# Designing a minibinder against a (3R)-hydroxymyristoyl-ACP dehydratase

The surface in question combines an exposed strand, a neighbouring helix and several loops, with hydrophobic side chains running between charged and polar ones. It belongs to a (3R)-hydroxymyristoyl-ACP dehydratase, an enzyme of fatty acid synthesis, from an unclassified Candidatus Omnitrophota bacterium.

Target sequence (possibly one domain of the protein): MRWLLLDQVVAVHRGKKAVTLSRVPQAPYSREVLFIEMMAQTGGLLVGAESDYNNDVIFAKIETATFTEPPAPGTALTIEASADGLAPEGGWIEGQITSSGGVVAKAKLLLMSVGRLIPESQRSIAFHDNFMNHFKVREKVTVS

Starting binder, 64 residues: MDFPFSEKEVVKVILKLLKRNGEFPTLSMVFYELKKKNPKLPANLPNLDYVMKIIFKTVIEYSQ

The two are predicted to dock like this:
Amino acid sequence: MRWLLLDQVVAVHRGKKAVTLSRVPQAPYSREVLFIEMMAQTGGLLVGAESDYNNDVIFAKIETATFTEPPAPGTALTIEASADGLAPEGGWIEGQITSSGGVVAKAKLLLMSVGRLIPESQRSIAFHDNFMNHFKVREKVTVS
Amino acid sequence: MDFPFSEKEVVKVILKLLKRNGEFPTLSMVFYELKKKNPKLPANLPNLDYVMKIIFKTVIEYSQ
Repeated sequence: MRWLLLDQVVAVHRGKKAVTLSRVPQAPYSREVLFIEMMAQTGGLLVGAESDYNNDVIFAKIETATFTEPPAPGTALTIEASADGLAPEGGWIEGQITSSGGVVAKAKLLLMSVGRLIPESQRSIAFHDNFMNHFKVREKVTVS
Repeated sequence: MDFPFSEKEVVKVILKLLKRNGEFPTLSMVFYELKKKNPKLPANLPNLDYVMKIIFKTVIEYSQ
């Protein structure tokens, strides 16, 4: 379910930015909530890289969020999550979703990197082997 | 302006989804269940932030 929000992990530039691809969903959930989840999952990839995906990542707070008129379902989306430096415990992530028509959503999110607080089956942002292998996440991580 | 569910009601939804699915729910899963109970629930910043804080608190408390 969770990884169905993202189509592809494009890149994770350690400590700087993660980029993913998706599409506007036709799911019954509100599109604003789904867009927040897309930015949070993309930010989780960025934060998770600091522990080589060994720590859990918890989505702790939405500080700001803005949305434009959403494009039609199926429209291609680029999701970016960026930070100006990350501490080992996580930090603030600037999320942005764009389409060919421009900005779709922006958010400022607090993500926390915590030790293994909960069993893998109960994680809110999980980097289990099936997810990591499907998206080839570790292969996309670079240091710049 | 006023969120129509108590914190206790939101926690019940979180734990129900945890039990049903074997993992803590995402924000979108919790919001979907809440909108089934109250279709007028807006997906605005205050409501998203409030629900996300409850999920975070529940995850931490359940893990201890």

All structures and binding outcomes here are computed, and none comes from a lab measurement. Each candidate is built on the best design so far, called the template, and compared with it. The first template is the starting binder, which has no reliable modelled position on the target.

## 1. F56→H

F56→H is predicted to be damaging. It puts a smaller, more polar ring in the binder's third helix. Neither version docks convincingly, so contacts cannot explain the drop, and F56 stays.

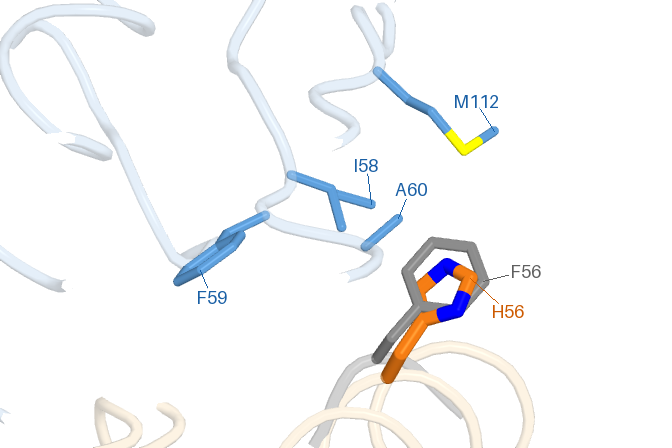
F56→H near target I58, F59, A60 and M112, with the old side chain in gray, the new one in orange and target residues in blue. Only one of the repeated predictions is pictured each time, with dashes for its possible hydrogen bonds; the discussion ignores those that don't recur across predictions.

## 2. F24→W + D49→H

With F24→W + D49→H, predicted affinity falls. One change enlarges an aromatic residue in a binder loop, and the other removes a negative charge from the third helix. The binder's placement remains uncertain, neither change can be singled out, and both are dropped.

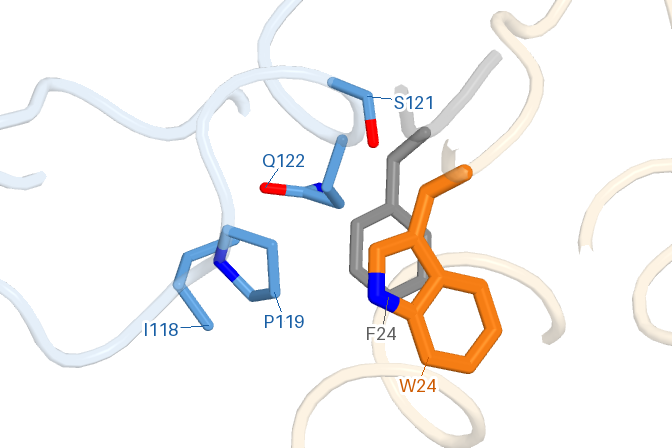
F24→W beside target I118, P119, S121 and Q122.

## 3. E23→Q + L27→V

E23→Q + L27→V is expected to give a weaker binder. The loop loses an acid and the second helix gets a shorter hydrophobic side chain. There is still no dependable interface to interpret, and the template stands.

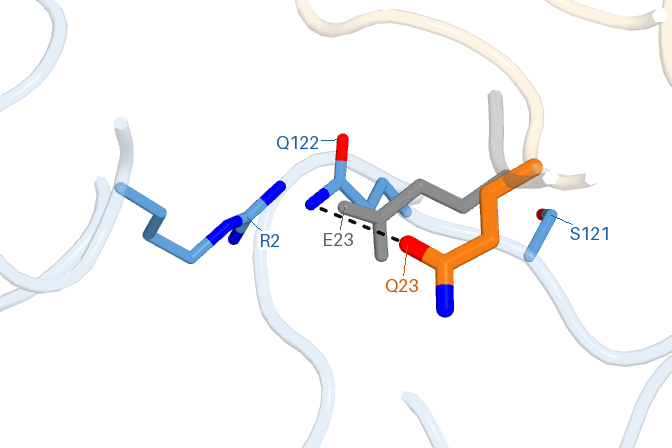
E23→Q with target R2, S121 and Q122.

## 4. S28→Y

S28→Y is predicted to be tolerated, leaving binding about the same. The tyrosine, in the second helix, now rests against target V33 and L34. These are plausible partners for an aromatic ring, but the contact brings no clear gain and the change is not kept.

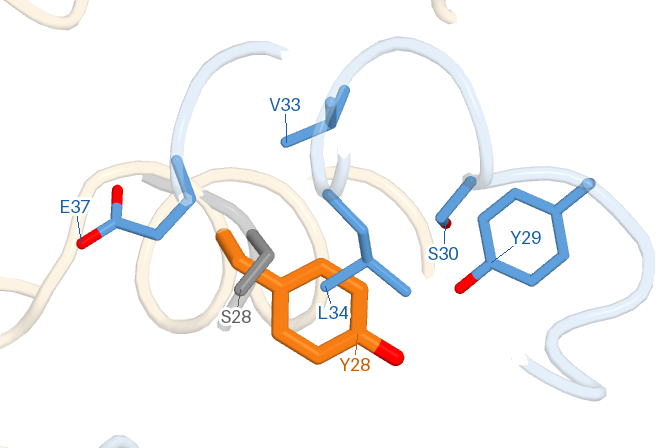
S28→Y among target Y29, S30, V33, L34 and E37.

## 5. D49→E + F56→K

Predicted binding is weaker with D49→E + F56→K. In the third helix, an acid grows longer and a hydrophobic ring gives way to a positive charge. With no trustworthy docking before or after, the cause is unclear. Neither change is adopted.

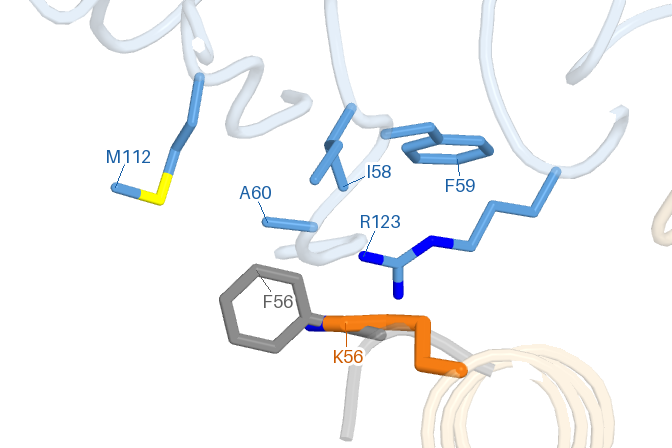
F56→K near target I58, F59, A60, M112 and R123.

## 6. D49→E

D49→E alone also lowers predicted affinity. So the longer acid is unfavorable in this template even without the lysine, although the unsettled complex does not show why. D49 remains.

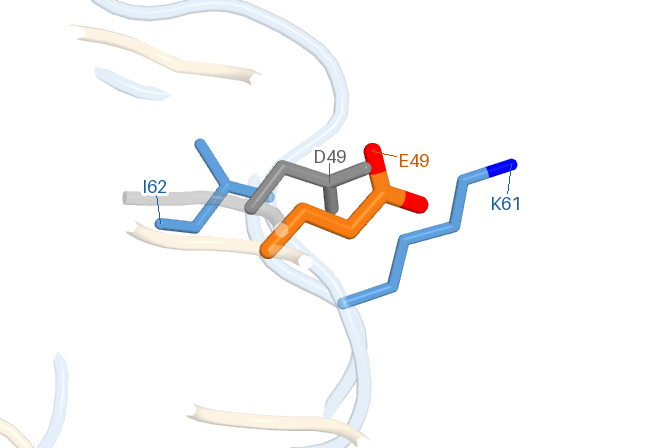
D49→E next to target K61 and I62.

## 7. M52→I

With M52→I, predicted affinity rises sharply. The binder now takes up a well-defined position, with I52 in its third helix lying against F59 and A60 of the target's strand. Isoleucine is shorter than methionine and branches close to the backbone, so it probably offers the strand a firmer, more compact hydrophobic shape. This candidate becomes the template.

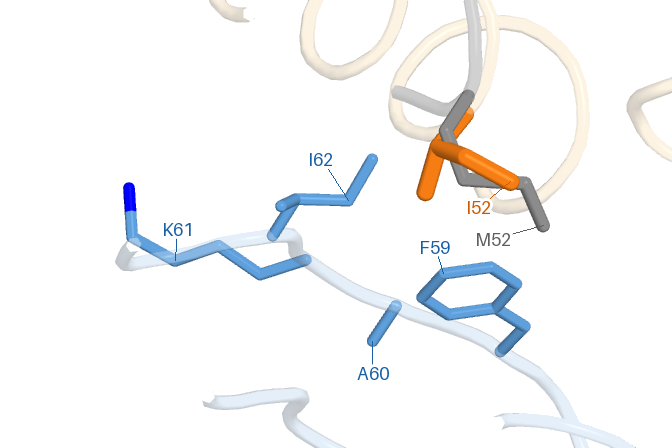
M52→I against target F59, A60, K61 and I62.

## 8. I52→R

I52→R is predicted to be severely damaging. The contacts with target F59 and A60 vanish along with any reliable placement of the binder. A long, charged side chain is likely hard to bury where isoleucine fits, and nearby target K61 may add repulsion. The template keeps I52.

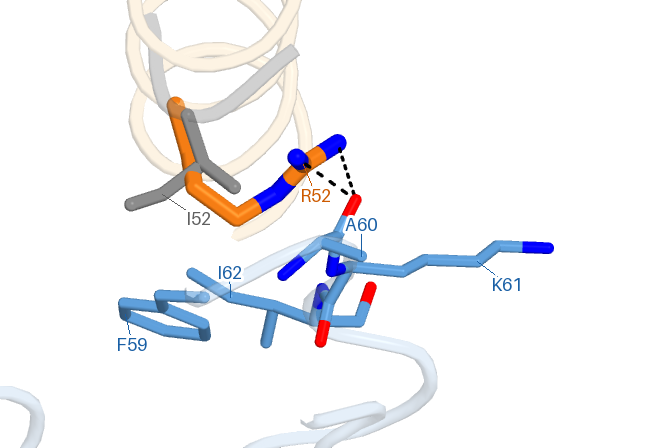
I52→R beside target F59, A60, K61 and I62.

## 9. F24→L + Y62→F

F24→L + Y62→F makes predicted binding weaker. In the binder's loop, F24 only grazes target R123, whereas leucine sits against S124. Near the end of the third helix, Y62 leans on target I118, and phenylalanine, lacking the hydroxyl, hardly reaches it. That looser contact could be the cost, but the two changes are not tested apart. Both are discarded.

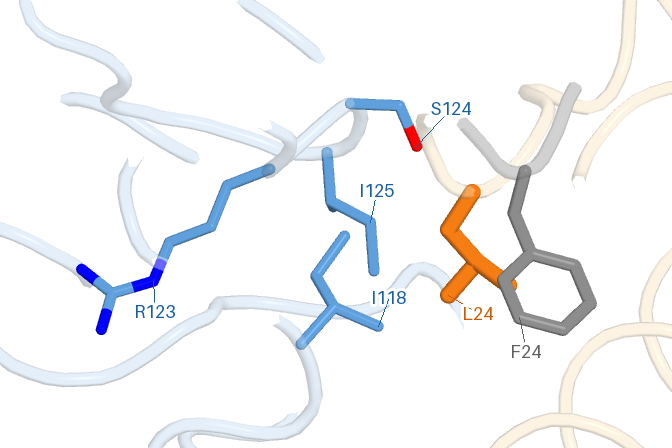
F24→L with target I118, R123, S124 and I125.

## 10. I52→L

I52→L is expected to be a weaker binder. Leucine keeps the contacts with target F59 and A60 and extends to K61 and I62, so touching more of the strand is not enough. The two side chains are isomers, which suggests that shape matters here, particularly where the branch lies. Isoleucine stays.

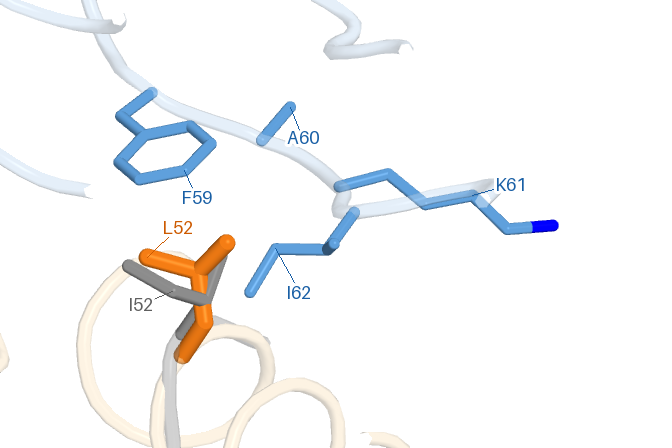
I52→L along target F59, A60, K61 and I62.

## 11. L27→I + F56→M

Predicted affinity falls steeply with L27→I + F56→M. In the template, binder L27 meets target V33, while F56 covers target I58, A60 and M112. After the changes, the binder no longer docks reliably. Both replacements are hydrophobic, so one or both sites probably need a particular shape, such as a broad ring at 56. The template is unchanged.

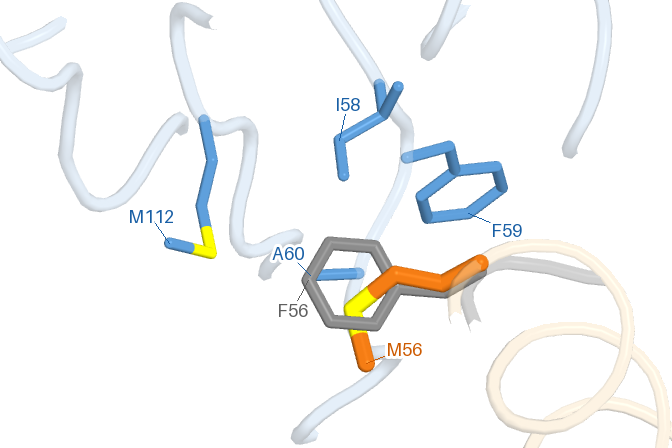
F56→M near target I58, F59, A60 and M112.

## 12. S28→V + D49→N

S28→V + D49→N is predicted to be advantageous. Binder S28 hydrogen-bonds to target E37 through both its backbone and its side chain. Valine trades those bonds for packing against V33, L34 and E37, which seems to suit this partly hydrophobic helix. N49 keeps the hydrogen bond that D49 makes to the backbone of target I62 and also packs against that residue. A neutral amide may be easier to bury there than an acid.

Elsewhere, binder E23 gains contact with target I125, L48 with target I62, and V59 with target I58. Binder K53 also no longer sits close to the like-charged target K61. The credit cannot be divided between the changes, and both enter the template.

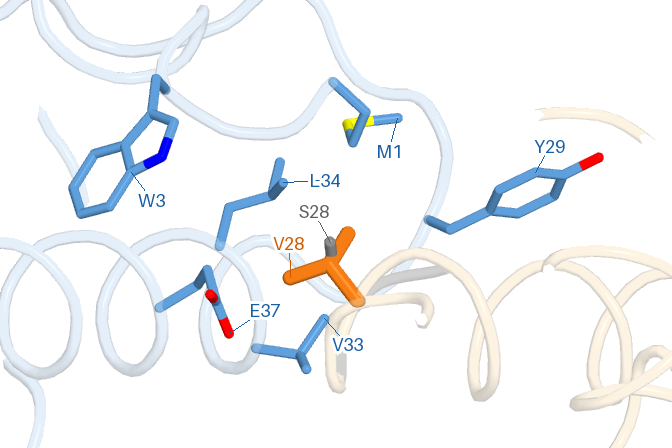
S28→V among target M1, W3, Y29, V33, L34 and E37.

## 13. V59→I

Predicted binding is stronger with V59→I. Both side chains reach from the third helix to target I58 and I118. The partners are the same, so the extra carbon presumably fills the space between these hydrophobic residues better. I59 is carried forward.

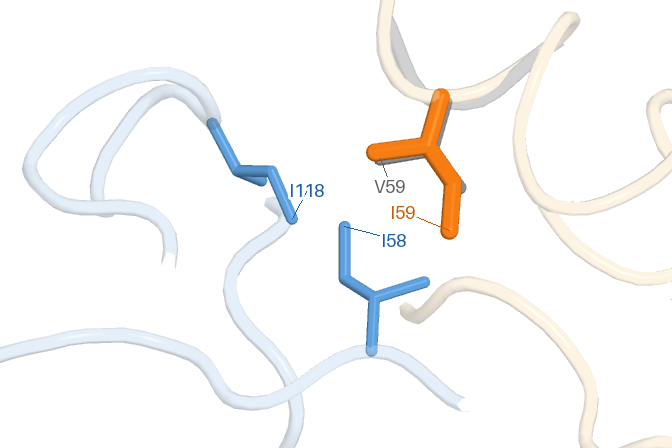
V59→I with target I58 and I118.

## 14. S63→T

S63→T is predicted to be tolerated, with little effect either way. At the end of the third helix, serine touches target L117 and hydrogen-bonds to its backbone. Threonine keeps the contact without the bond, suggesting that the bond is dispensable or that the added methyl compensates. The template retains serine.

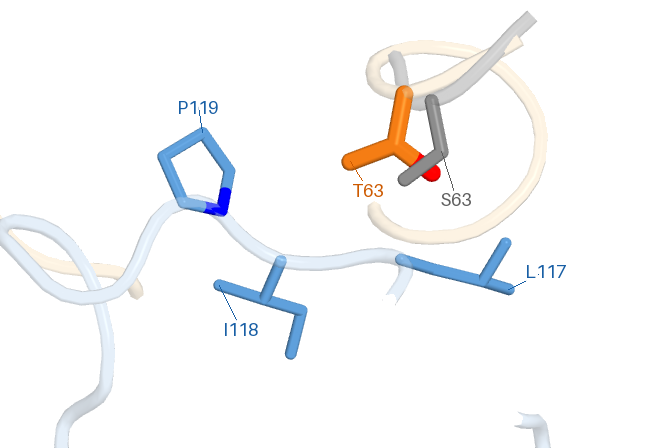
S63→T beside target L117, I118 and P119.

## 15. E23→R

E23→R leaves predicted affinity about level. The loop glutamate lies against target I125 and hydrogen-bonds to its backbone, while arginine instead contacts target Q122, R123 and H128. Accepting a charge reversal suggests that this position has room to find other partners. With no clear gain, E23 stays.

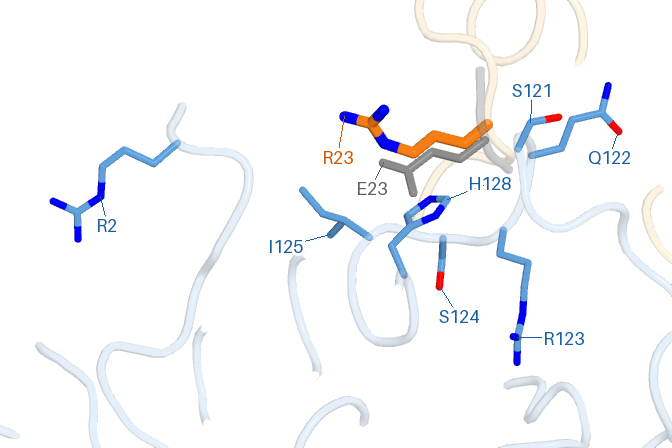
E23→R near target R2, Q122, R123, I125 and H128.

## 16. L18→Y + V28→S

L18→Y + V28→S is predicted to be damaging. L18, in the first helix, touches target Q122, but tyrosine finds no lasting partner. Serine at 28 still contacts target E37 and regains the backbone hydrogen bond to it, yet gives up V33 and L34. This fits a benefit from valine's compact packing, though the tyrosine could equally be responsible. Neither change is kept.

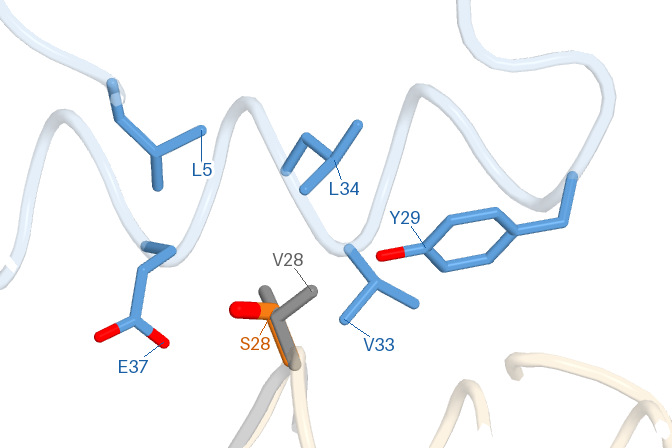
V28→S with target L5, Y29, V33, L34 and E37.

## 17. I52→M

I52→M is expected to be a much weaker binder. Methionine keeps isoleucine's contacts with target F59, A60 and I62 and adds K61. Further along the helix, target L117 loses its packing with binder S63 and gains contact with I59, hinting at a small shift. The contacts alone do not explain so large a drop. As with leucine, the likely issue is fit against the strand, and I52 is retained.

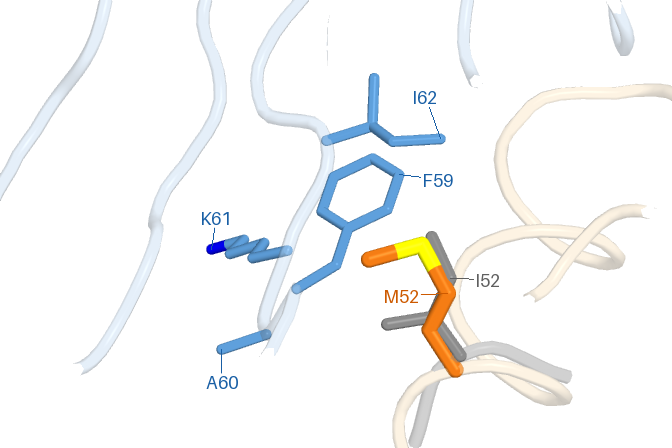
I52→M against target F59, A60, K61 and I62.

## What this target wants

The best design is candidate 13, carrying S28→V + D49→N + M52→I + V59→I. Its modelled interface is well defined, and its predicted binding is far stronger than that of the starting binder.

Final sequence: MDFPFSEKEVVKVILKLLKRNGEFPTLVMVFYELKKKNPKLPANLPNLNYVIKIIFKTIIEYSQ

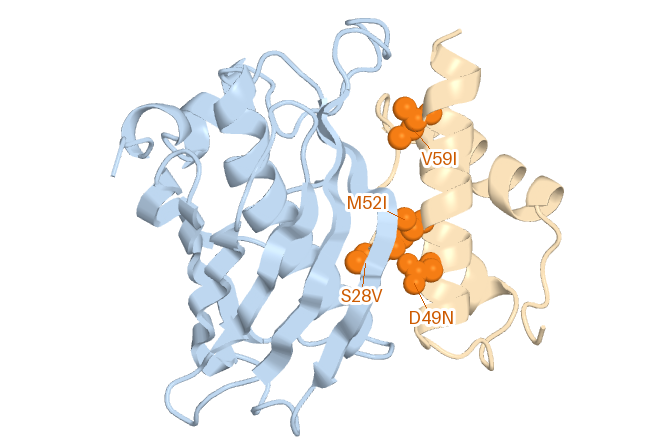
The whole final complex, with the target in pale blue, the binder in pale orange and the side chains that differ from the start as orange spheres.

The predictions favor a closely fitted hydrophobic face on the binder's third helix, laid along the target strand from I58 to T64. The clearest preference is isoleucine at 52, against target F59, A60 and I62. Isoleucine also beats valine at 59, where it meets target I58 and I118. F56, on target I58 and M112, looks worth keeping, since every candidate replacing it does worse. Binder L45 and L48 extend this face over target I62.

On the second helix, the favored design sets L27, V28 and F31 against target V33, with Y32 reaching target P28, Y29 and L34. Compact, hydrophobic V28 is favored together with neutral N49, which hydrogen-bonds to the strand's backbone, though neither is tested alone. At the rim, binder Y62 hydrogen-bonds to target Q122, and positions 23 and 63 accept the polar alternatives tried.

The predictions argue against arginine, methionine or leucine at 52, against glutamate at 49 (tried only in the starting binder), and against assuming that similar hydrophobic residues are interchangeable. At the centre of this interface, they favor the shape that fits over the side chain that touches the most.